# Redesigning a minibinder against rubrerythrin

The surface covered by this binder is a largely helical face of rubrerythrin from Acidobacteriaceae. It runs from the target's N-terminal helix, across a short glycine-containing loop, to a helix where a tyrosine lies among acidic and nonpolar side chains. The binder has 92 residues and meets this face with three helices.

Target sequence: MNEQTIKNLSTAMHGEAFAYAKYLLFAEHARQNGNTKVADLFESTAKTERFEHFSEEAQLAGLVGSDSDNLKDAIEGESYETETMYREFAQQAKQAGDLEAAKRFEEIRLDEAKHRDAFNAVLNELKK

Starting binder: SREELRREAGEAAGRVFAREAEELRRYVRELLRAPIGSPEQEEAADRVLEHLDYLRSLARLFGGANPNLYPMLAEVDAEVLSALQEVAARAR

Predicted starting complex, target first:
Amino acid sequence: MNEQTIKNLSTAMHGEAFAYAKYLLFAEHARQNGNTKVADLFESTAKTERFEHFSEEAQLAGLVGSDSDNLKDAIEGESYETETMYREFAQQAKQAGDLEAAKRFEEIRLDEAKHRDAFNAVLNELKK
Amino acid sequence: SREELRREAGEAAGRVFAREAEELRRYVRELLRAPIGSPEQEEAADRVLEHLDYLRSLARLFGGANPNLYPMLAEVDAEVLSALQEVAARAR
Repeated sequence: MNEQTIKNLSTAMHGEAFAYAKYLLFAEHARQNGNTKVADLFESTAKTERFEHFSEEAQLAGLVGSDSDNLKDAIEGESYETETMYREFAQQAKQAGDLEAAKRFEEIRLDEAKHRDAFNAVLNELKK
Repeated sequence: SREELRREAGEAAGRVFAREAEELRRYVRELLRAPIGSPEQEEAADRVLEHLDYLRSLARLFGGANPNLYPMLAEVDAEVLSALQEVAARAR
């Protein structure tokens, strides 16, 4: 696959994933306001349009493998986030005096570690 | 086949990752050479962080198809942190 196509695929997939999550939040807000037509439109657009586009693009990216492959992918991603990215974010925020942000990054880091451990436990059960 | 497509996508993503990491490392060198507190230093830092975030995006999408991406990302991330800490130390 051409390098520019890889870059464009990355841009497209991140946009679809963001729009998917955004429209679900807009739908939730509209339901709380009692505007069911607006809520239904955002929810159906998120689920049938944005997720379907993401799924088609995911086939081009080779995103989804076997259950074992997907668990390994998730473990690697959560491990990076736990051991490298969020640890550094929390440290940098603390050094800058942004103590609320530092606390939040550390809380997220610990949650990602729990996800990693849960994925690893299930992966070990598949190996049996 | 789906497995062939996945392998080809992972290999192509690996080449894109390597080129972006090379570009990021070029900006790390500019960051370390720039005068402390200069607009040039700030711009180089911005470029480094933009490229690092793009590398994260690549690993999230292609890390399943190319298992080398997350380890390489962690290495590049550590290099960026080291450079930012060195710049901060010089500013004191």

All structures and effects on binding described here are computed, and none has been measured at the bench. Each step alters the template, meaning the best design so far. Target residues are labelled as such, and all others belong to the binder.

## Step 1: F62M + D77R

F62, on helix 2, rests against target I6 and A61. D77, on helix 3, hydrogen-bonds to target Y80, touches target T84 and lies near the like charge of target E88. The pair is predicted to bind far worse, and the template stays. No reliable bound structure emerges, so neither change can be singled out.

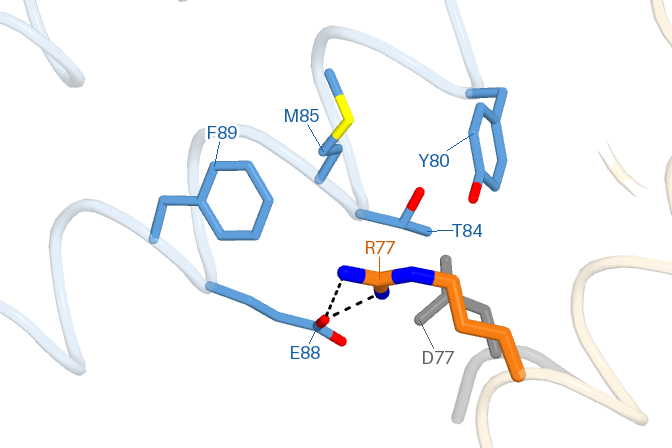
D77R near target Y80, T84 and E88, with the old side chain gray, the new one orange and target residues blue. Each close-up shows one of several predicted models, with close polar atoms joined by dashes; the text follows the consensus of the predictions, so the two can differ.

## Step 2: Y70N + D77T

Y70, on helix 3, lies over target E76, G77 and Y80, sharing that tyrosine with D77. The result is a large predicted loss, and the binder's placement becomes uncertain. Removing both a broad ring and a carboxylate may leave target Y80 poorly held.

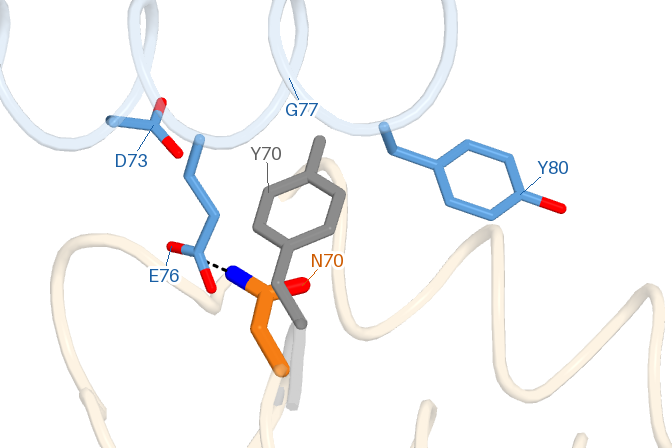
Y70N beside target E76, G77 and Y80.

## Step 3: L5F + D77Y

L5, on helix 1, only grazes target Q59, while D77 contacts target Y80 and T84. These changes are expected to reduce affinity sharply. Without a dependable model of the complex, crowding by the new tyrosine is only a possibility.

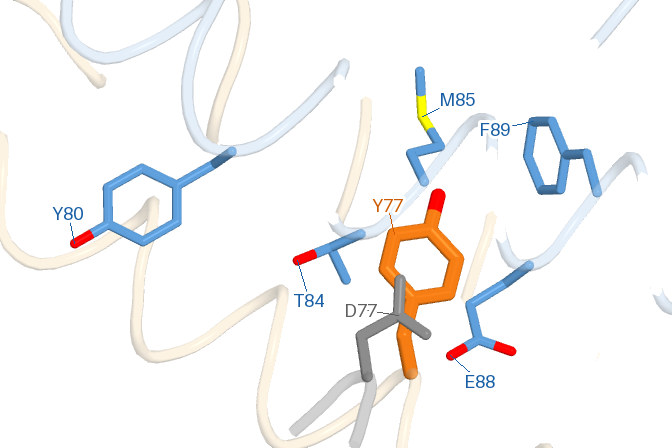
D77Y with target Y80, T84 and E88.

## Step 4: L61F + D77G

L61, on helix 2, sits against target S10, M13 and H14, and D77 bonds to target Y80. A large predicted loss follows, with no well-defined binding arrangement. Glycine lacks a side chain to make that bond and tends to loosen helices, either of which could contribute.

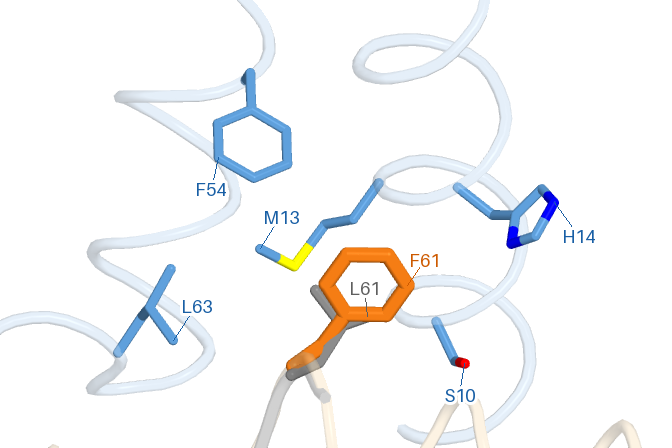
L61F among target S10, M13, H14 and F54.

## Step 5: R56I + F62W

R56, on helix 2, hydrogen-bonds to target Y80 and leans on target M85 and F89. F62 touches target I6 and A61. The variant is predicted to bind far worse, leaving the starting design as template. Its position on the target is unresolved, though the missing hydrogen-bond donor and the bulkier ring are both plausible causes.

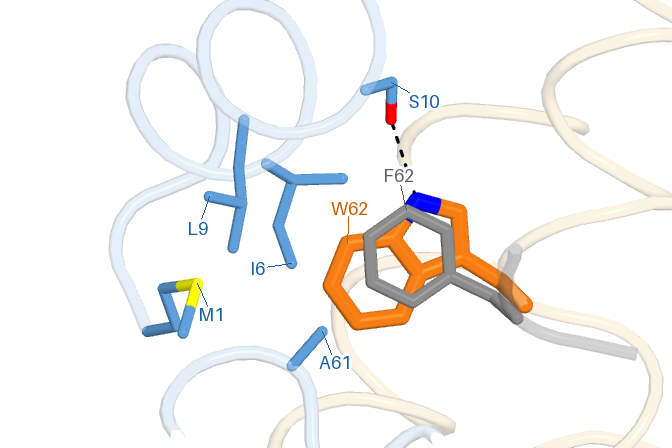
F62W near target I6, L9, S10 and A61.

## Step 6: L81F

L81, on helix 3, contacts target E88. Phenylalanine brings a predicted gain and enters the template. Its ring keeps that contact and reaches target Q91 and Q92. Elsewhere, Q85 gains a hydrogen bond to target Q95, while R6 loses one to the backbone of target L63. The likely benefit is broader packing, since even polar side chains offer methylene groups for a ring to cover.

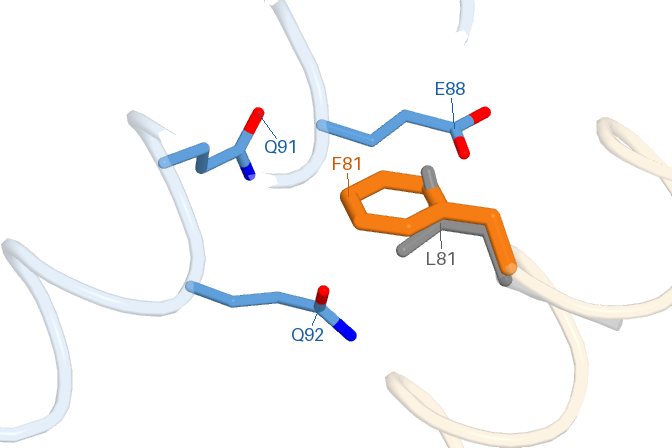
L81F alongside target E88, Q91 and Q92.

## Step 7: L61F + A78S

L61 meets target S10, M13 and H14, whereas A78, on helix 3, just brushes target E88. The pair is predicted to bind better, and both changes are carried forward. F61 adds target F54 to its contacts, while S78 remains marginal. R60 forms a salt bridge with target E81, F62 reaches target S10 and A65 meets target G62, although Q85 loses its hydrogen bond.

Aromatic packing is an attractive explanation, but neither change is tested alone. That F61 is accommodated here suggests D77G was the main liability in step 4.

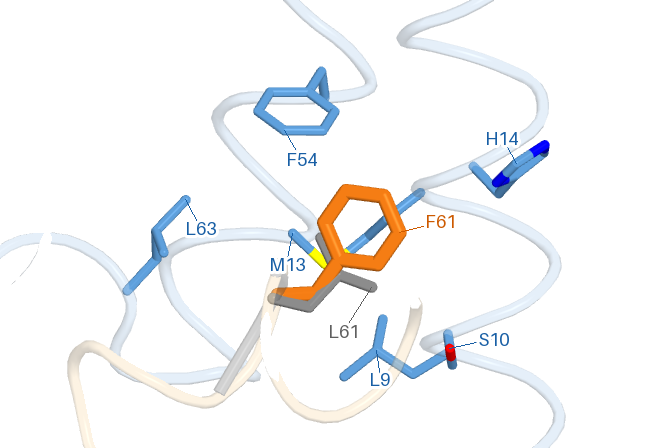
L61F facing target M13, H14 and F54.

## Step 8: G64Y + S78R

G64, on helix 2, makes a backbone hydrogen bond to target D73, and S78 skims target T84 and E88. The outcome is a predicted loss, so neither change is kept. Y64 retains the backbone bond, touches target V64 and G65 and hydrogen-bonds to target D69, while R78 bonds to target T84. However, R6 loses its links to target G62 and D69, and F62 leaves target S10. The new contacts may displace more valuable ones.

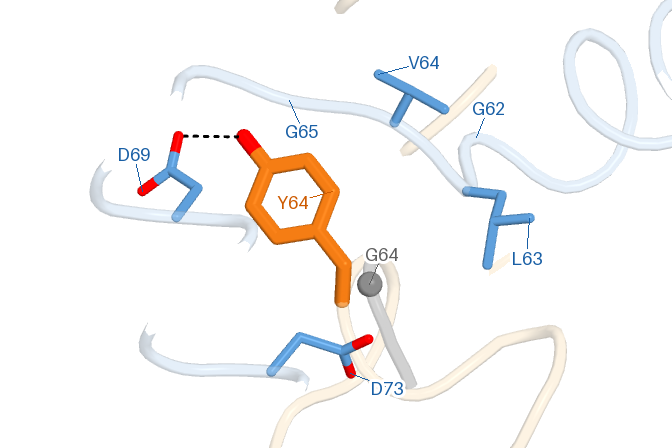
G64Y near target V64, G65, D69 and D73.

## Step 9: L73F + S78A

L73, on helix 3, presses against target Y80, and S78 lies at the fringe of target T84 and E88. The changes are expected to reduce affinity greatly. F73 still touches the tyrosine and S57 gains a bond to target H14, but R56 leaves target M85 and F89, and G64 loses its bond to target D73. Because earlier templates carried A78, the larger ring is the likelier culprit.

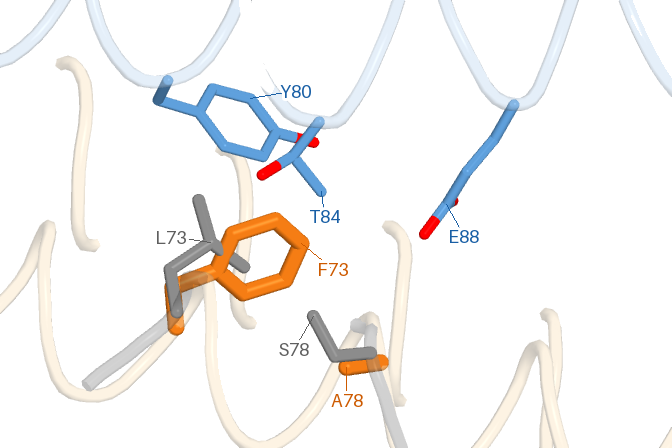
L73F and S78A with target Y80, T84 and E88.

## Step 10: R56H + L73Q

R56 and L73 both engage target Y80, from different helices. Predicted binding falls steeply, and the complex cannot be modelled with confidence. Shortening one side chain while making the other polar may undo the packing around the tyrosine.

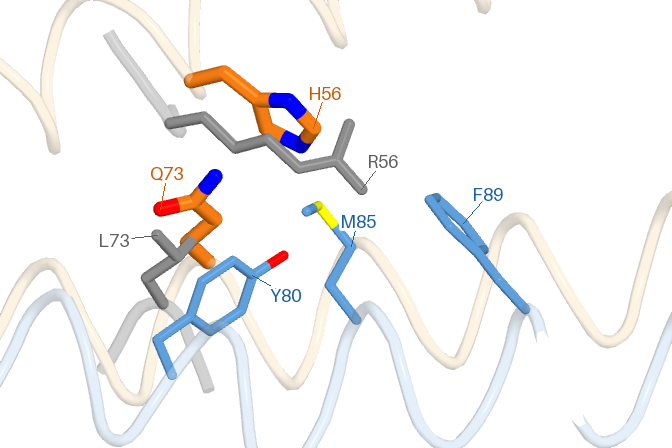
R56H and L73Q around target Y80, M85 and F89.

## Step 11: Y54E + A88L

Y54, on helix 2, touches target K7 and hydrogen-bonds to its backbone. A88, on helix 3, has no lasting target contact. Together the changes are expected to enhance affinity, and both join the template. E54 makes no steady contact, but L88 reaches target Q95, and Q85 hydrogen-bonds to target Q91 and Q95. Extending the interface along helix 3 may explain the gain, though the two contributions cannot be separated.

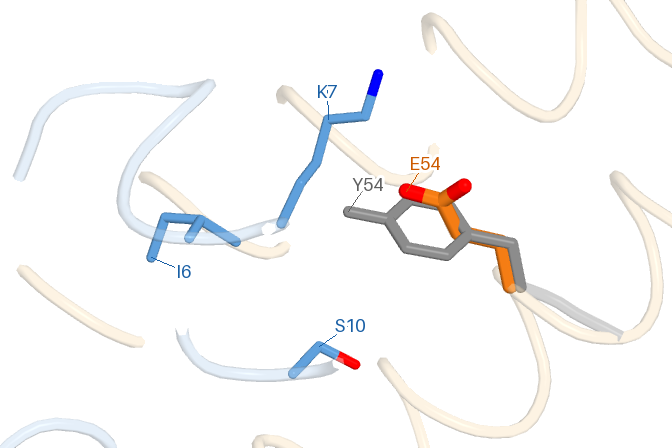
Y54E near target I6, K7 and S10.

## Step 12: A12L + R19E

On helix 1, A12 touches target M1 and I6, and R19 forms a salt bridge with target E3. Predicted binding is essentially unchanged, so the template stands. L12 adds target N2, E19 faces a like charge at target E3, and A9 loses contact with target A61. The effects may cancel, or each may be small.

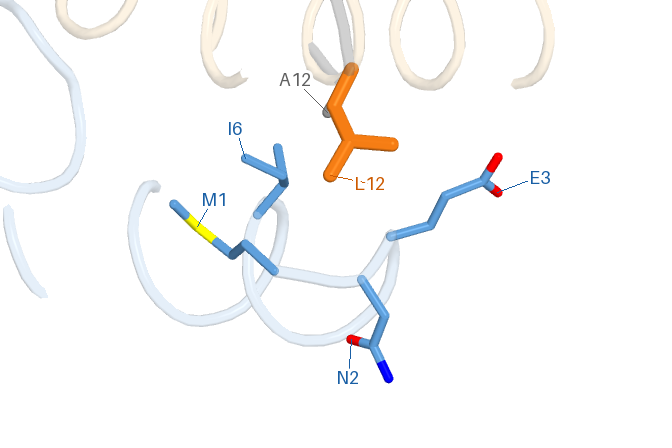
A12L beside target M1, N2 and I6.

## Step 13: G63Y + Y70R

G63, on helix 2, scarcely reaches target D73, while Y70 covers target E76, G77 and Y80. This pair gives a large predicted loss and no trustworthy bound structure. As in step 2, losing the ring at position 70 may matter, but so may adding bulk in place of glycine.

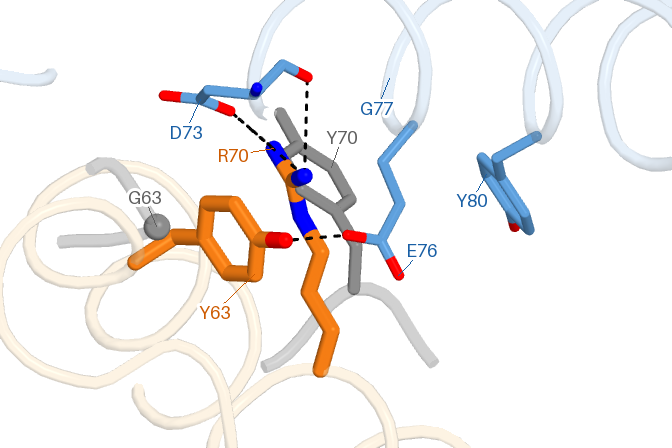
Y70R and G63Y with target D73, E76, G77 and Y80.

## Step 14: N68G

N68, on helix 3, makes no persistent contact with the target. The change is predicted to be roughly neutral and is not adopted. G68 is equally unengaged, which probably explains the tolerance, although L88 slips from target Q95.

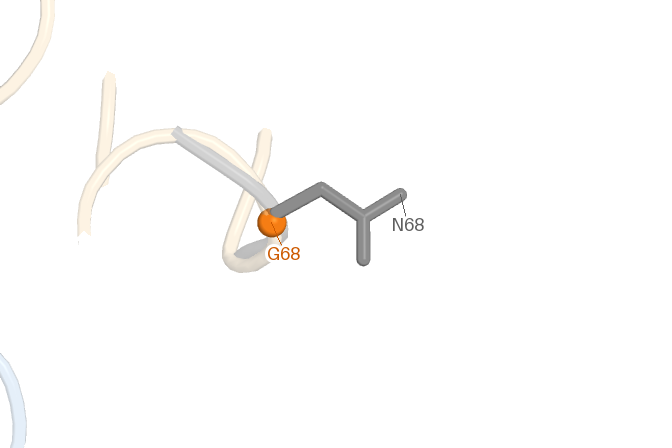
N68G, with no target residue close enough to be drawn.

## Step 15: S78V

S78 lightly touches target T84 and E88. With valine, the design is predicted to bind worse. V78 makes the same faint contacts, and L88 leaves target Q95. Since that contact also disappears in step 14 without penalty, the contacts do not explain this result.

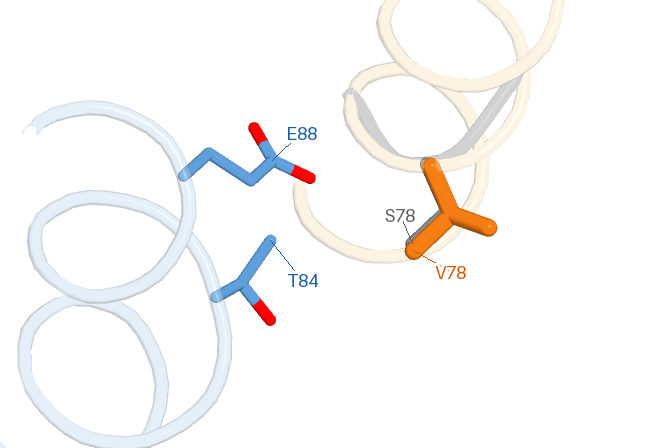
S78V next to target T84 and E88.

## Step 16: R6Y + F62Y

R6, on helix 1, bonds to the backbone of target G62 and pairs with target D69. F62 nestles among target I6, L9, S10 and A61. The predicted loss is large. Y6 still touches target G62 but makes neither polar link. Y62 bonds to the backbone of target I6 yet gives up target L9 and S10, and A9, A65 and L88 also lose contacts. Either the missing charge or a hydroxyl in a mostly nonpolar site could be responsible.

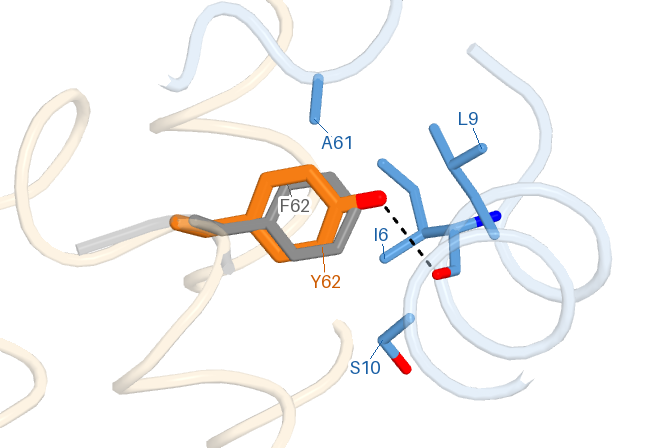
F62Y among target I6, L9, S10 and A61.

## Step 17: D77P

D77 hydrogen-bonds to target Y80 and lies against target T84. Proline is expected to reduce affinity severely. P77 holds no steady contact, and farther along the helix F81 and Q85 lose target Q91 while L88 loses target Q95. Proline lacks the backbone hydrogen that helical bonding needs, so distortion of helix 3 probably compounds the local loss.

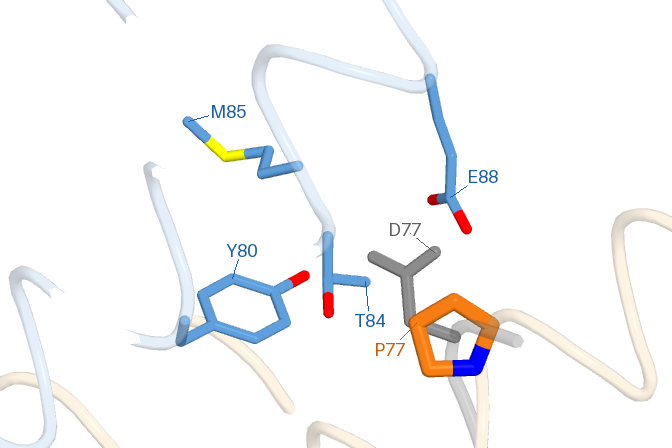
D77P near target Y80, T84 and E88.

## Step 18: V16W

V16, on helix 1, fits against target E3, I6 and K7. Tryptophan produces a predicted loss. W16 no longer touches target I6, the salt bridge from E20 to target K7 breaks, and Q85 loses its bond to target Q91. R15 gains a salt bridge with target E3, but the large ring apparently fits this site less well than valine.

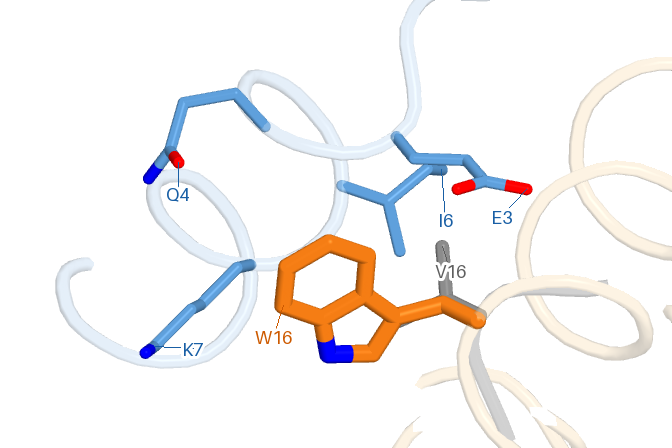
W16 replacing V16 beside target E3, I6 and K7.

## Step 19: R19E + S82A

R19 pairs with target E3, while S82, on helix 3, has no stable partner on the target. Predicted affinity stays about level, and the template is retained. E19 sits near the like charge of target E3, and A82 remains unengaged. Together with step 12, this suggests that the salt bridge contributes little, as is common for exposed ion pairs.

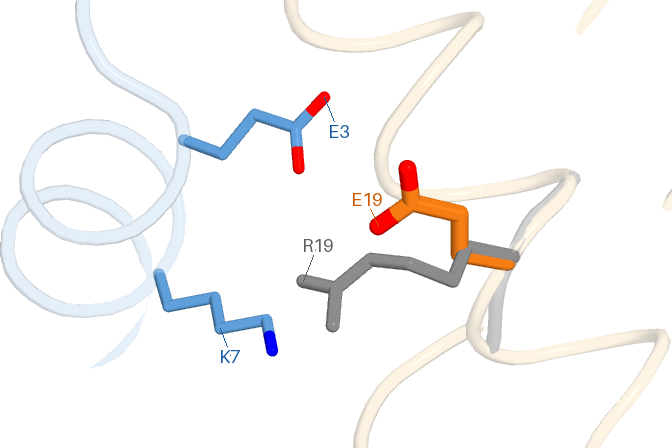
R19E near target E3 and K7.

## The design with Y54E + L61F + A78S + L81F + A88L

The best design is the template from step 11, which includes the changes from steps 6 and 7. It is predicted to bind far better than the starting design, and its interface is modelled with confidence.

Final binder: SREELRREAGEAAGRVFAREAEELRRYVRELLRAPIGSPEQEEAADRVLEHLDELRSLARFFGGANPNLYPMLAEVDSEVFSALQEVLARAR

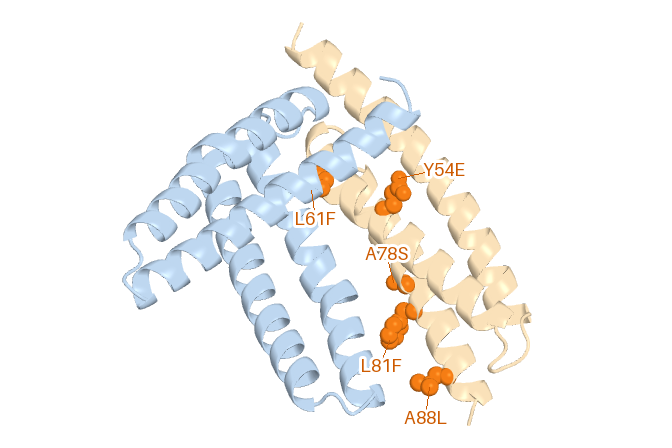
The final complex, with the target pale blue, the binder pale orange and side chains that differ from the start as orange spheres.

## What this target wants from a binder

The predictions favor a binder that surrounds target Y80 with a long hydrogen-bond donor at R56, an aromatic ring at Y70, an aliphatic side chain at L73 and a short acceptor at D77. Every variant altering this group is predicted to bind far worse, although only D77P was tried alone.

Near the target's N-terminal helix, the favored arrangement has phenylalanines at binder positions 61 and 62 and a compact nonpolar residue at 16. R6 and the backbone of G64 supply polar links in and beyond the target's loop. On helix 3, phenylalanine at 81 is the only individually established predicted gain, while L88 is favored in combination with E54, as F61 is with S78. Positions 19, 68 and 82 appear tolerant.

The predictions argue against proline at 77, tryptophan at 16 and valine at 78, and, from paired changes, against replacing F62 or enlarging G63, G64 or L73. They favor extra packing toward target F54, Q91, Q92 and Q95, provided that the contacts around target Y80 stay intact.